# Mutating a minibinder against the enamine deaminase RidA

The target, RidA from Alphaproteobacteria: MPLSRGVAAGGFIFVSGQLGFGPDGELVEGGVSVQTQKTLLNIEAILQQAGATLDDVVKVTGWLASETDFPLFNEVYGAFFKFSPPARSMVVSKLLIPGALVELEAVAVCKT

The starting binder, 74 residues long: MSMTFEEFLEETAGMSDEEIEEAAREDPVMRREYMGLLLVRRGSRSDDPEERREARLMLELLAEKWEEQARRQQ

The predicted pose of the binder on its target:
């Protein structure tokens, strides 16, 4: 795929849209709750390679496959961002990967 | 981190949800593990069998993250 998982520029780290893929390259079981958890862990893994964590995230943009999943998505998301929630945009959209329920992208501040 | 994931579960077993949340507030390094544990507890206590299954899957993801972090510190 013609993309980077993360790009550092201008004091920020831009993380490509992540899905709930496990280490086997398949979407994790457990519906939107487990997919959200895995998606956020995948974002954090990318940030950690650049010396950052989810606490450094300042913006999240997300896509849900169904509006009825928003309460469960939001419960898991809120646990990950309890103490420093970033700016956020969320919309409903068809996702490109069959079975995907959530996709998130993030922007974080680089640590010096 | 020399503590195993099983030891983490044992040491937190006696903590209330409020104590776990406060631990997450005070410990940025372990914050995600503590908050993930709260999600697992909430799902595990549900009357809905599907939510209990989801909580077990969420617990598996915490264990995987723990193992990954332990390998990186080697």
């Amino acid at each position: 795929m013609p993309l980077s998982r993360g790009v550092a520029a201008g004091g920020f780290i831009f993380v490509s849209g992540q899905l709930g893929f496990g280490p086997d390259g398949e979407l994790v079981e457990g519906g939107v709750s487990v997919q959200t958890q895995k998606t956020l862990l995948n974002i954090e893994a990318i940030l950690q390679q650049a010396g950052a964590t989810l606490d450094d995230v300042v913006k999240v943009t997300g896509w849900l496959a169904s509006e009825t999943d928003f309460p469960l998505f939001n419960e898991v998301y809120g646990a990950f961002f309890k103490f420093s929630p970033p700016a956020r945009s969320m919309v409903v959209s068809k996702l490109l990967i069959p079975g995907a329920l959530v996709e998130l992208e993030a922007v974080a501040v680089c640590k010096t | 981190m020399s503590m195993t994931f099983e030891e983490f579960l044992e040491e937190t077993a006696g903590m209330s949800d409020e104590e776990i949340e406060e631990a997450a507030r005070e410990d940025p390094v372990m914050r995600r593990e503590y908050m993930g544990l709260l999600l697992v507890r909430r799902g595990s206590r549900s009357d809905d069998p599907e939510e209990r299954r989801e909580a077990r899957l969420m617990l598996e993801l915490l264990a995987e993250k723990w193992e990954e972090q332990a390998r990186r510190q080697q």

All structures and binding outcomes described here are computed predictions, not measurements.

The site spans two target helices and their adjoining loops. Binder helix 2 meets target loop residues K82 and F83. Helix 3 lies over the target's E75, V76, A79, F80 and F83 and reaches its acidic E44 and D55. Helix 4 runs from target E29 past V34, Q37 and L41 to Q48. The starting binder is the first running best.

## R31→K/L61→F

Once R31→K/L61→F is introduced, the predicted interaction is severely undermined. In the starting binder, R31 forms a salt bridge with target D55 and rests on target F83, while L61 fits against the target's V34, Q37 and K38. The variant cannot be placed reliably. Lysine's smaller charged head or phenylalanine's bulk could be responsible, and neither is kept.

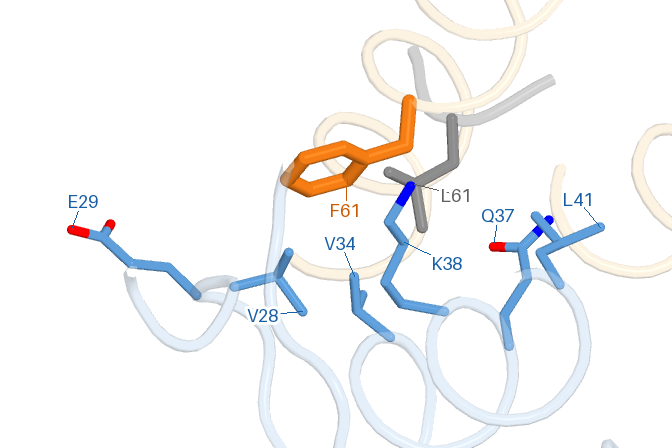
L61→F, with the old side chain in gray, the new one in orange, and target residues including V34, Q37 and K38 in blue. Throughout, dashed lines are the polar contacts of just the one model drawn; only those that persist from model to model count as bonds in the text.

## R31→Y/L57→Y

Relative to the running best, R31→Y/L57→Y makes the modelled interaction far weaker, and the pair is dropped. Tyrosine cannot reproduce the charge pairing of binder R31 with target D55, and it may be too large where L57 meets target E29 and V34. No dependable structure emerges to distinguish these explanations.

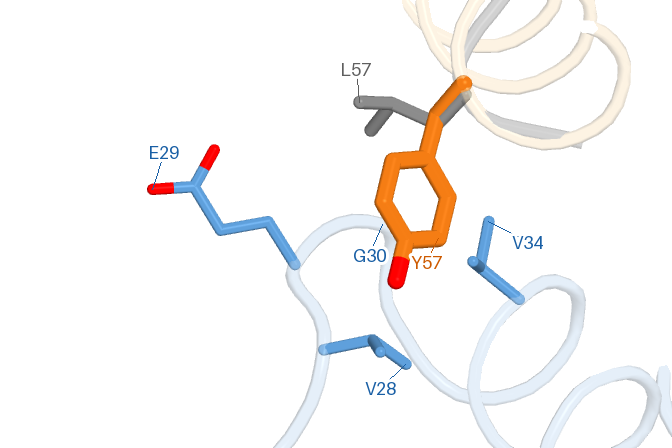
L57→Y, overlaid on the earlier design's pose beside target V28, E29, G30 and V34.

## W66→Y

The W66→Y variant is expected to leave the binder about as able to bind the target. Although this position belongs to helix 4, neither aromatic side chain makes lasting contact with RidA, which plausibly explains the indifference. W66 stays.

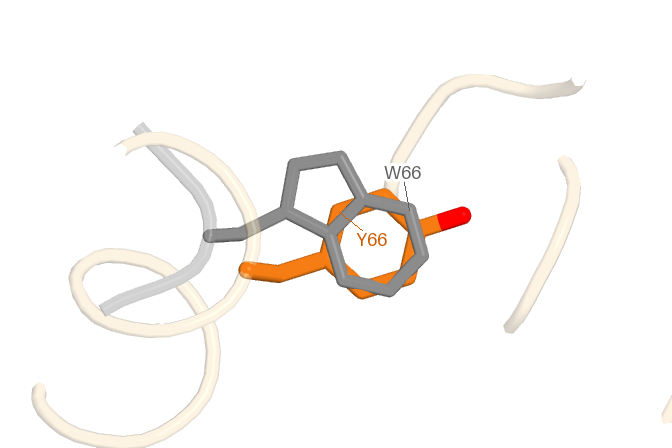
W66→Y, with no target residue near enough to be drawn.

## R53→G/Q69→I

R53→G/Q69→I against the running best: much weaker in prediction. Binder R53 loses its salt bridge to target E29, and the glancing contact of Q69 with target Q48 disappears. Neither replacement engages the target steadily. Glycine may also loosen helix 4, but the two mutations' effects cannot be separated, and both are discarded.

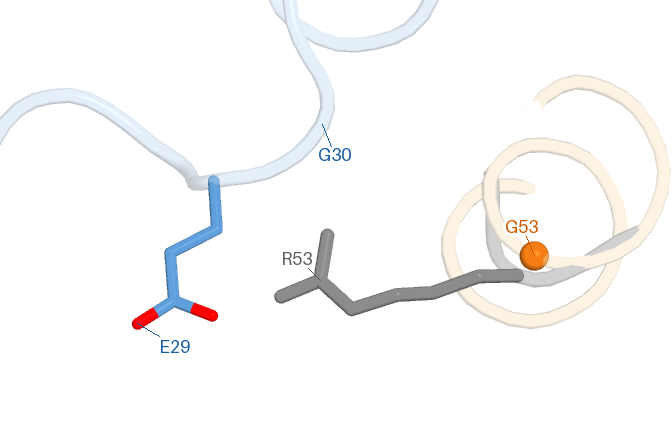
R53→G beside target E29 and G30.

## K65→R/Q69→M

If the binder undergoes K65→R/Q69→M, its complex is predicted to form more readily, making this the new running best. On helix 4, R65 lies against target L41 and pairs with target E44, as lysine did, while M69 finds no steady partner. Binder L61 loses target V34, and R72 its hydrogen bond to target Q48. Arginine's broad guanidinium group may suit the glutamate better, but the contacts alone do not explain the gain.

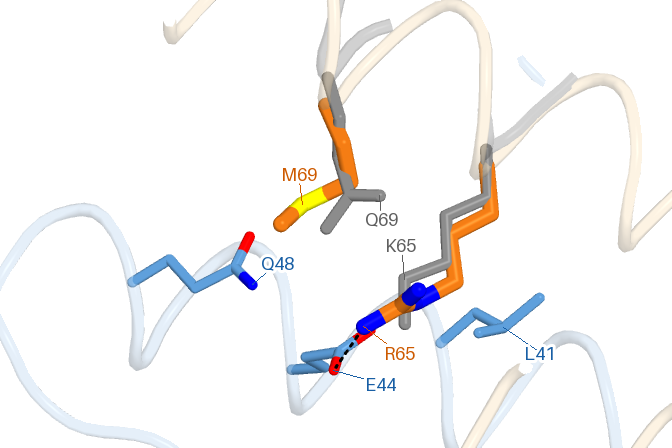
K65→R/Q69→M with target L41, E44 and Q48.

## R31→V/L61→E

R31→V/L61→E yields a binder predicted to grip the target far less firmly, with no well-defined placement. Valine removes the charge that binder R31 offers target D55. Glutamate could in principle pair with target K38, but it puts a carboxylate where L61 lies against that residue and target Q37, possibly at a cost in desolvation. The running best stands.

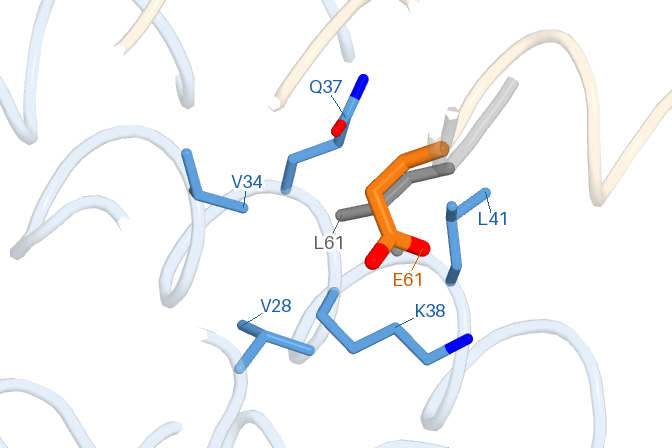
L61→E among target V28, V34, Q37, K38 and L41.

## R32→W/R65→M

Once R32→W/R65→M is made, the computed interaction is greatly weakened. On helix 3, R32 pairs with target D55 and hydrogen-bonds to the backbone of target F80; tryptophan offers only packing, against target L41, E44 and F80. Binder M65 retains target L41 but forfeits the salt bridge to target E44. Added packing, here and elsewhere, apparently fails to repay the polar losses, and the variant is set aside.

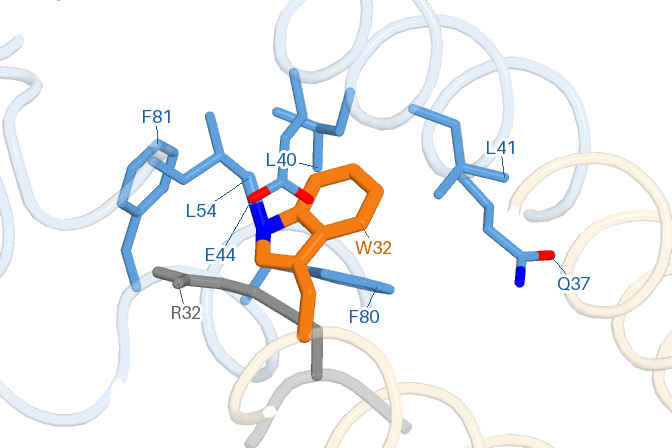
R32→W with target residues including L41, E44, L54 and F80.

## E54→D

Relative to the running best, E54→D makes the predicted interaction stronger, and it is carried forward. Both acids, early in helix 4, touch target G30 and V34 and hydrogen-bond to the backbone of target G31. Aspartate is one methylene shorter, so it may make that bond with less flexibility to surrender. Elsewhere, binder M58 gains target S33, while R31 loses its salt bridge to target D55.

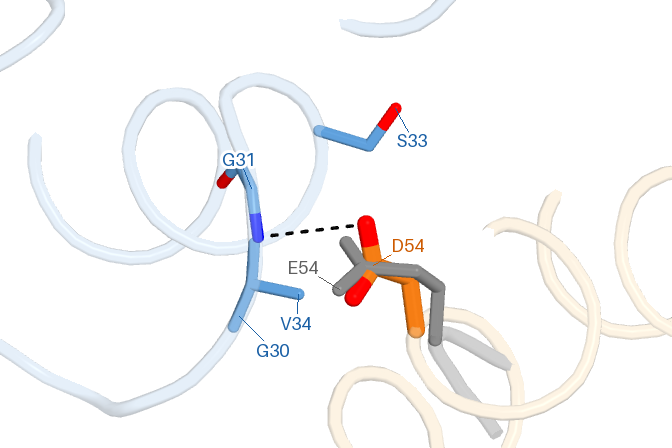
E54→D beside target G30, G31, S33 and V34.

## R31→A/L39→I

The R31→A/L39→I variant is predicted to bind about as well as the running best, and is not adopted. On helix 3, A31 still touches target F83. I39 keeps target E75 and A79 but releases target V76, which binder M58 picks up. Arginine thus seems dispensable at position 31 in this background, suggesting that the partner mutations may have contributed to the earlier losses.

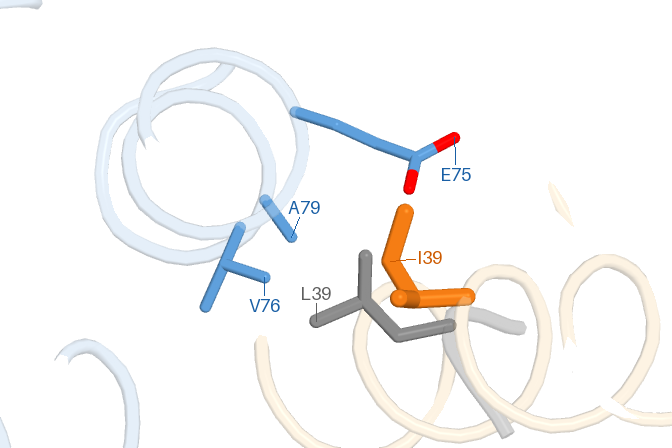
L39→I facing target E75, V76 and A79.

## E21→L

E21→L against the running best: far weaker computed binding, with no trustworthy arrangement of the complex. Binder E21, on helix 2, forms a salt bridge with target K82, which leucine cannot do. Because this mutation comes alone, it points fairly directly to the value of that charge pair. E21 is retained.

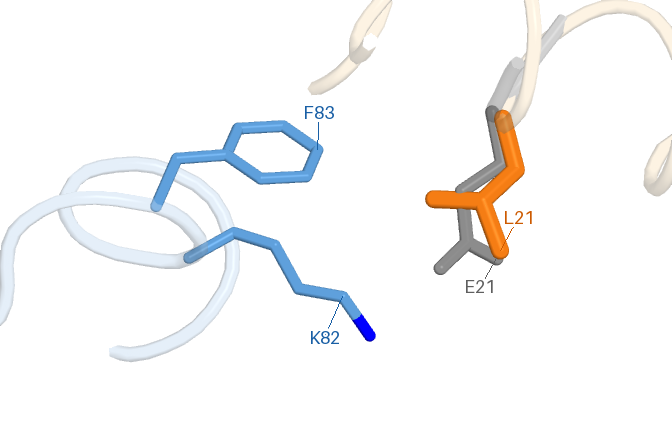
E21→L, superimposed on the earlier design's pose near target K82 and F83.

## L61→V

If the binder undergoes L61→V, the complex is expected to form about as readily. The shorter side chain keeps target Q37 but no longer reaches target K38. Meanwhile, binder R31 and R32 gain salt bridges to target D55 and E44, respectively, and L39 reaches target F80. A smaller aliphatic residue appears acceptable here, but with no clear advantage, L61 remains.

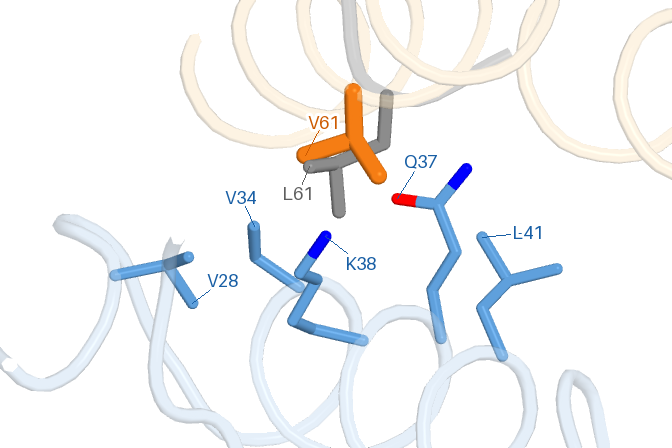
L61→V with target residues including V34, Q37 and K38.

## M30→L/R32→S

M30→L/R32→S yields a binder modelled to grip the target more firmly, and it becomes the running best. Binder loop position 30 has no steady target contact before or after. S32 gives up arginine's contacts with target L54, D55 and the F80 backbone, but still touches F80 and hydrogen-bonds to target E44.

Around it, binder R31 regains target D55, E21 reaches target F83 and L39 reaches target F80, though D54 loses target G30. A small residue may let helix 3 settle better, but a contribution from L30 cannot be excluded.

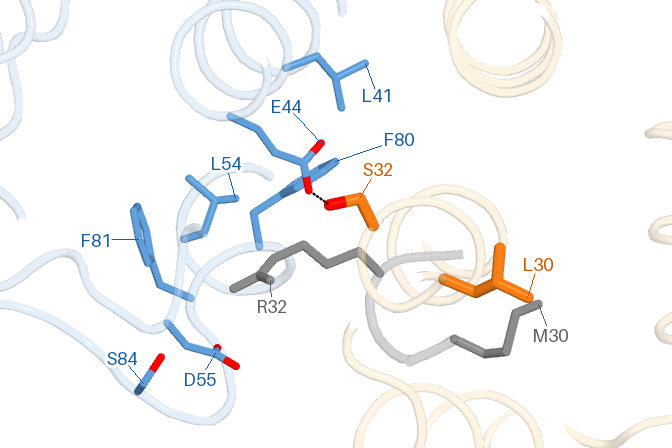
M30→L/R32→S with target residues including E44, L54, D55 and F80.

## R25→Q/L39→A

With R25→Q/L39→A in place, the predicted interaction is badly undermined and the binder's position becomes uncertain. In the running best, R25 leans on target F83, and L39 covers the target's E75, V76, A79 and F80. Alanine would probably leave that largely nonpolar patch underfilled, although glutamine may share the blame. Neither is kept.

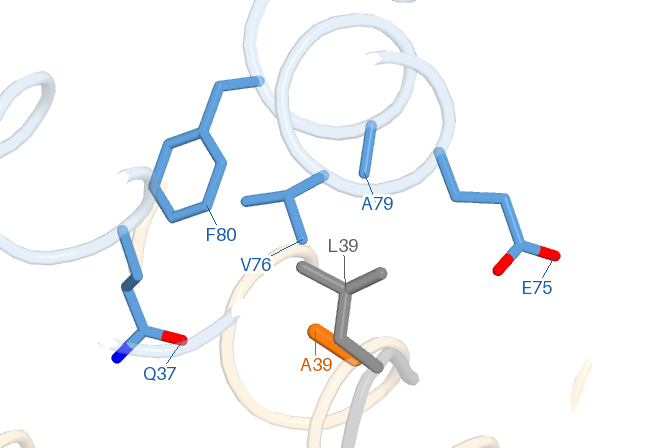
L39→A, laid over the earlier design's pose near target E75, V76, A79 and F80.

## A24→G/R25→I

Compared with the running best, A24→G/R25→I makes the computed interaction weaker, and it is passed over. Both original helix 2 residues touch target F83. Isoleucine maintains that contact, whereas glycine loses it and may destabilize the helix. Other contacts shift in both directions, including a new hydrogen bond from binder R65 to target Q48, so the cause remains uncertain.

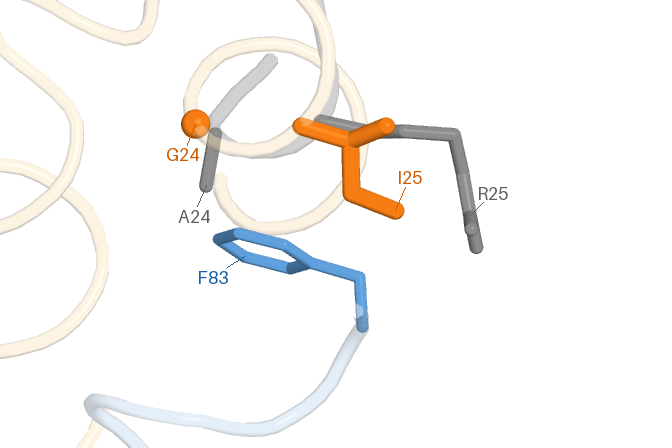
A24→G/R25→I beside target F83.

## D54→Y/E64→R

The D54→Y/E64→R variant is expected to be much less able to bind. Y54 touches target G30 and V34 but lacks aspartate's hydrogen bond to the backbone of target G31. Binder position 64 only grazes the target in either form. The lost bond may matter, as may a new approach of binder E33 to the like-charged target E44. The running best is unchanged.

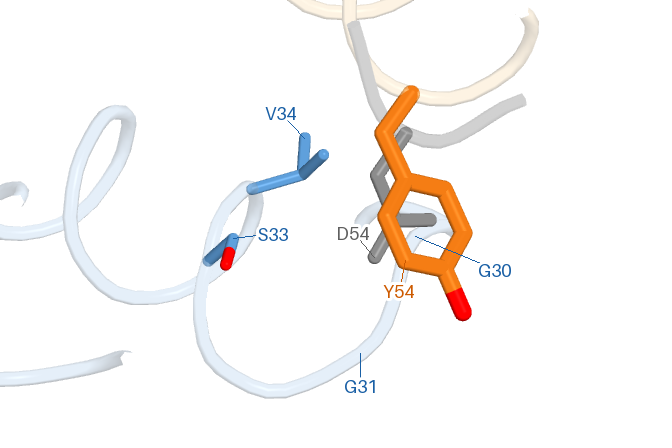
D54→Y near target G30, G31, S33 and V34.

## M58→F

M58→F against the running best: much weaker as modelled. Phenylalanine preserves methionine's contacts with target S33, V34 and Q37, including the backbone hydrogen bond to Q37. However, binder D54 loses its bond to target G31, L57 leaves target E29, and E33 nears the like charge of target E44. The rigid ring may displace helix 4 where flexible methionine can adapt, and M58 stays.

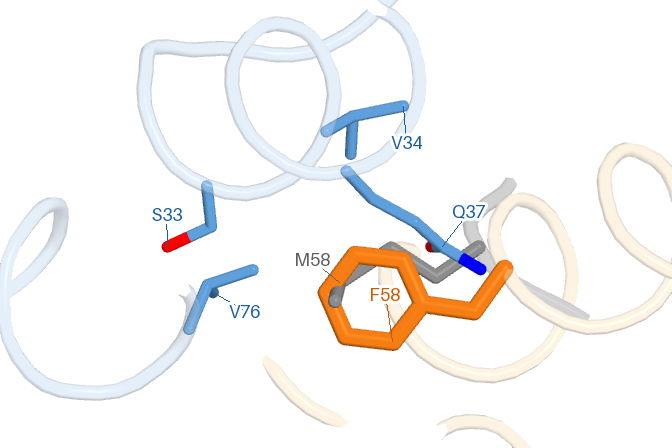
M58→F among target S33, V34, Q37 and V76.

## T12→V/S32→A

After T12→V/S32→A, the complex is predicted to form about as readily, so the running best is retained. Position 12, on helix 1, makes no steady target contact. A32 still touches target F80 but cannot hydrogen-bond to target E44, and some neighbouring packing on target F80 and F83 lapses. Small size may therefore matter more at position 32 than serine's hydroxyl.

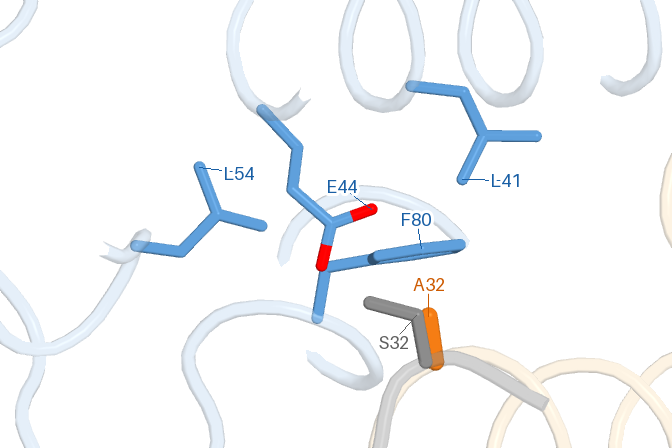
S32→A with target L41, E44, L54 and F80.

## E21→R/R42→H

E21→R/R42→H yields a binder expected to hold the target far less firmly. R21 places a positive charge beside target K82, where glutamate supplied a salt bridge. On helix 3, H42 offers target E75 only a hydrogen bond in place of arginine's salt bridge and packing. Both changes plausibly erode charge complementarity, and both are rejected.

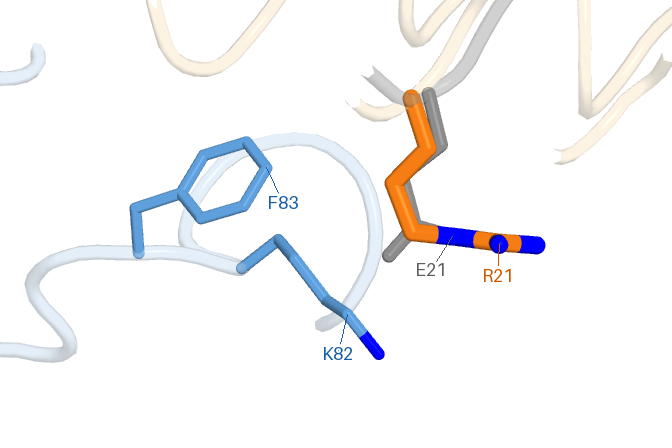
E21→R beside target K82 and F83.

## A24→K/M58→L

Once A24→K/M58→L is made, the predicted interaction is sharply weakened, leaving no reliable structure to inspect. Lysine may crowd target F83, which binder A24 touches, while branched leucine may fit target S33, V34 and Q37 less well than methionine. Either could account for the result, and neither is carried forward.

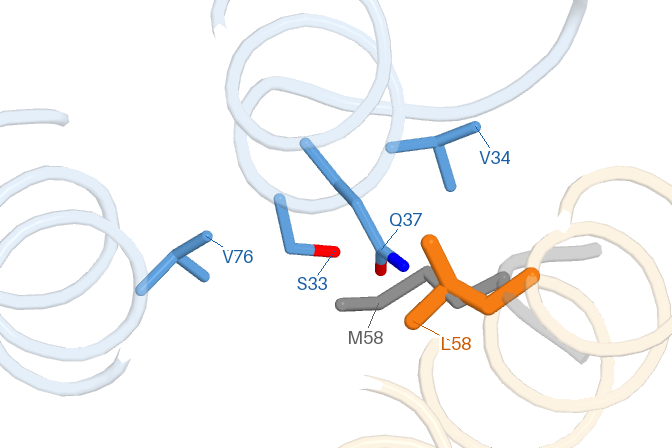
M58→L with target S33, V34, Q37 and V76.

## The resulting design

The best design overall carries M30→L/R32→S/E54→D/K65→R/Q69→M. It is predicted to bind far better than the starting binder, and its interface is modelled with confidence.

Its sequence: MSMTFEEFLEETAGMSDEEIEEAAREDPVLRSEYMGLLLVRRGSRSDDPEERRDARLMLELLAERWEEMARRQQ

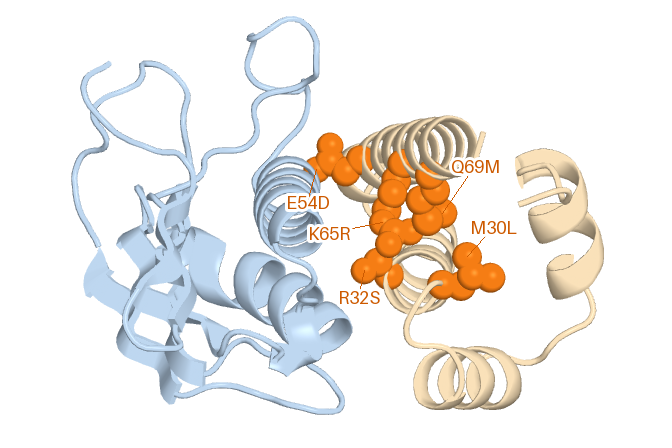
The final complex, with the target in pale blue, the binder in pale orange and side chains that differ from the start as orange spheres.

## What RidA asks of a binder

The predictions favor nonpolar packing bordered by matched charges. Binder A24, R25, R31 and M35 gather around target F83, and L39 covers the patch around target A79. On helix 4, L57, M58 and L61 follow the surface around target V34 and Q37. Flexible methionine is preferred to phenylalanine at binder position 58, while valine is tolerated at 61, as is isoleucine at 39 alongside A31.

The favored polar residues are glutamate at binder position 21 for target K82, aspartate at 54 for the backbone of target G31, and arginines at 42 and 65 for target E75 and E44. Position 32 does best with a small residue, serine or alanine. The preferences at 32, 42 and 65 rest on paired mutations and are less certain.

The predictions argue against removing or reversing the charge at binder position 21. They also disfavor variants with aromatic rings at 32, 54, 57, 58 or 61, an acid at 61, alanine at 39, or glycine at helical contact positions, although among these only M58→F is tested alone.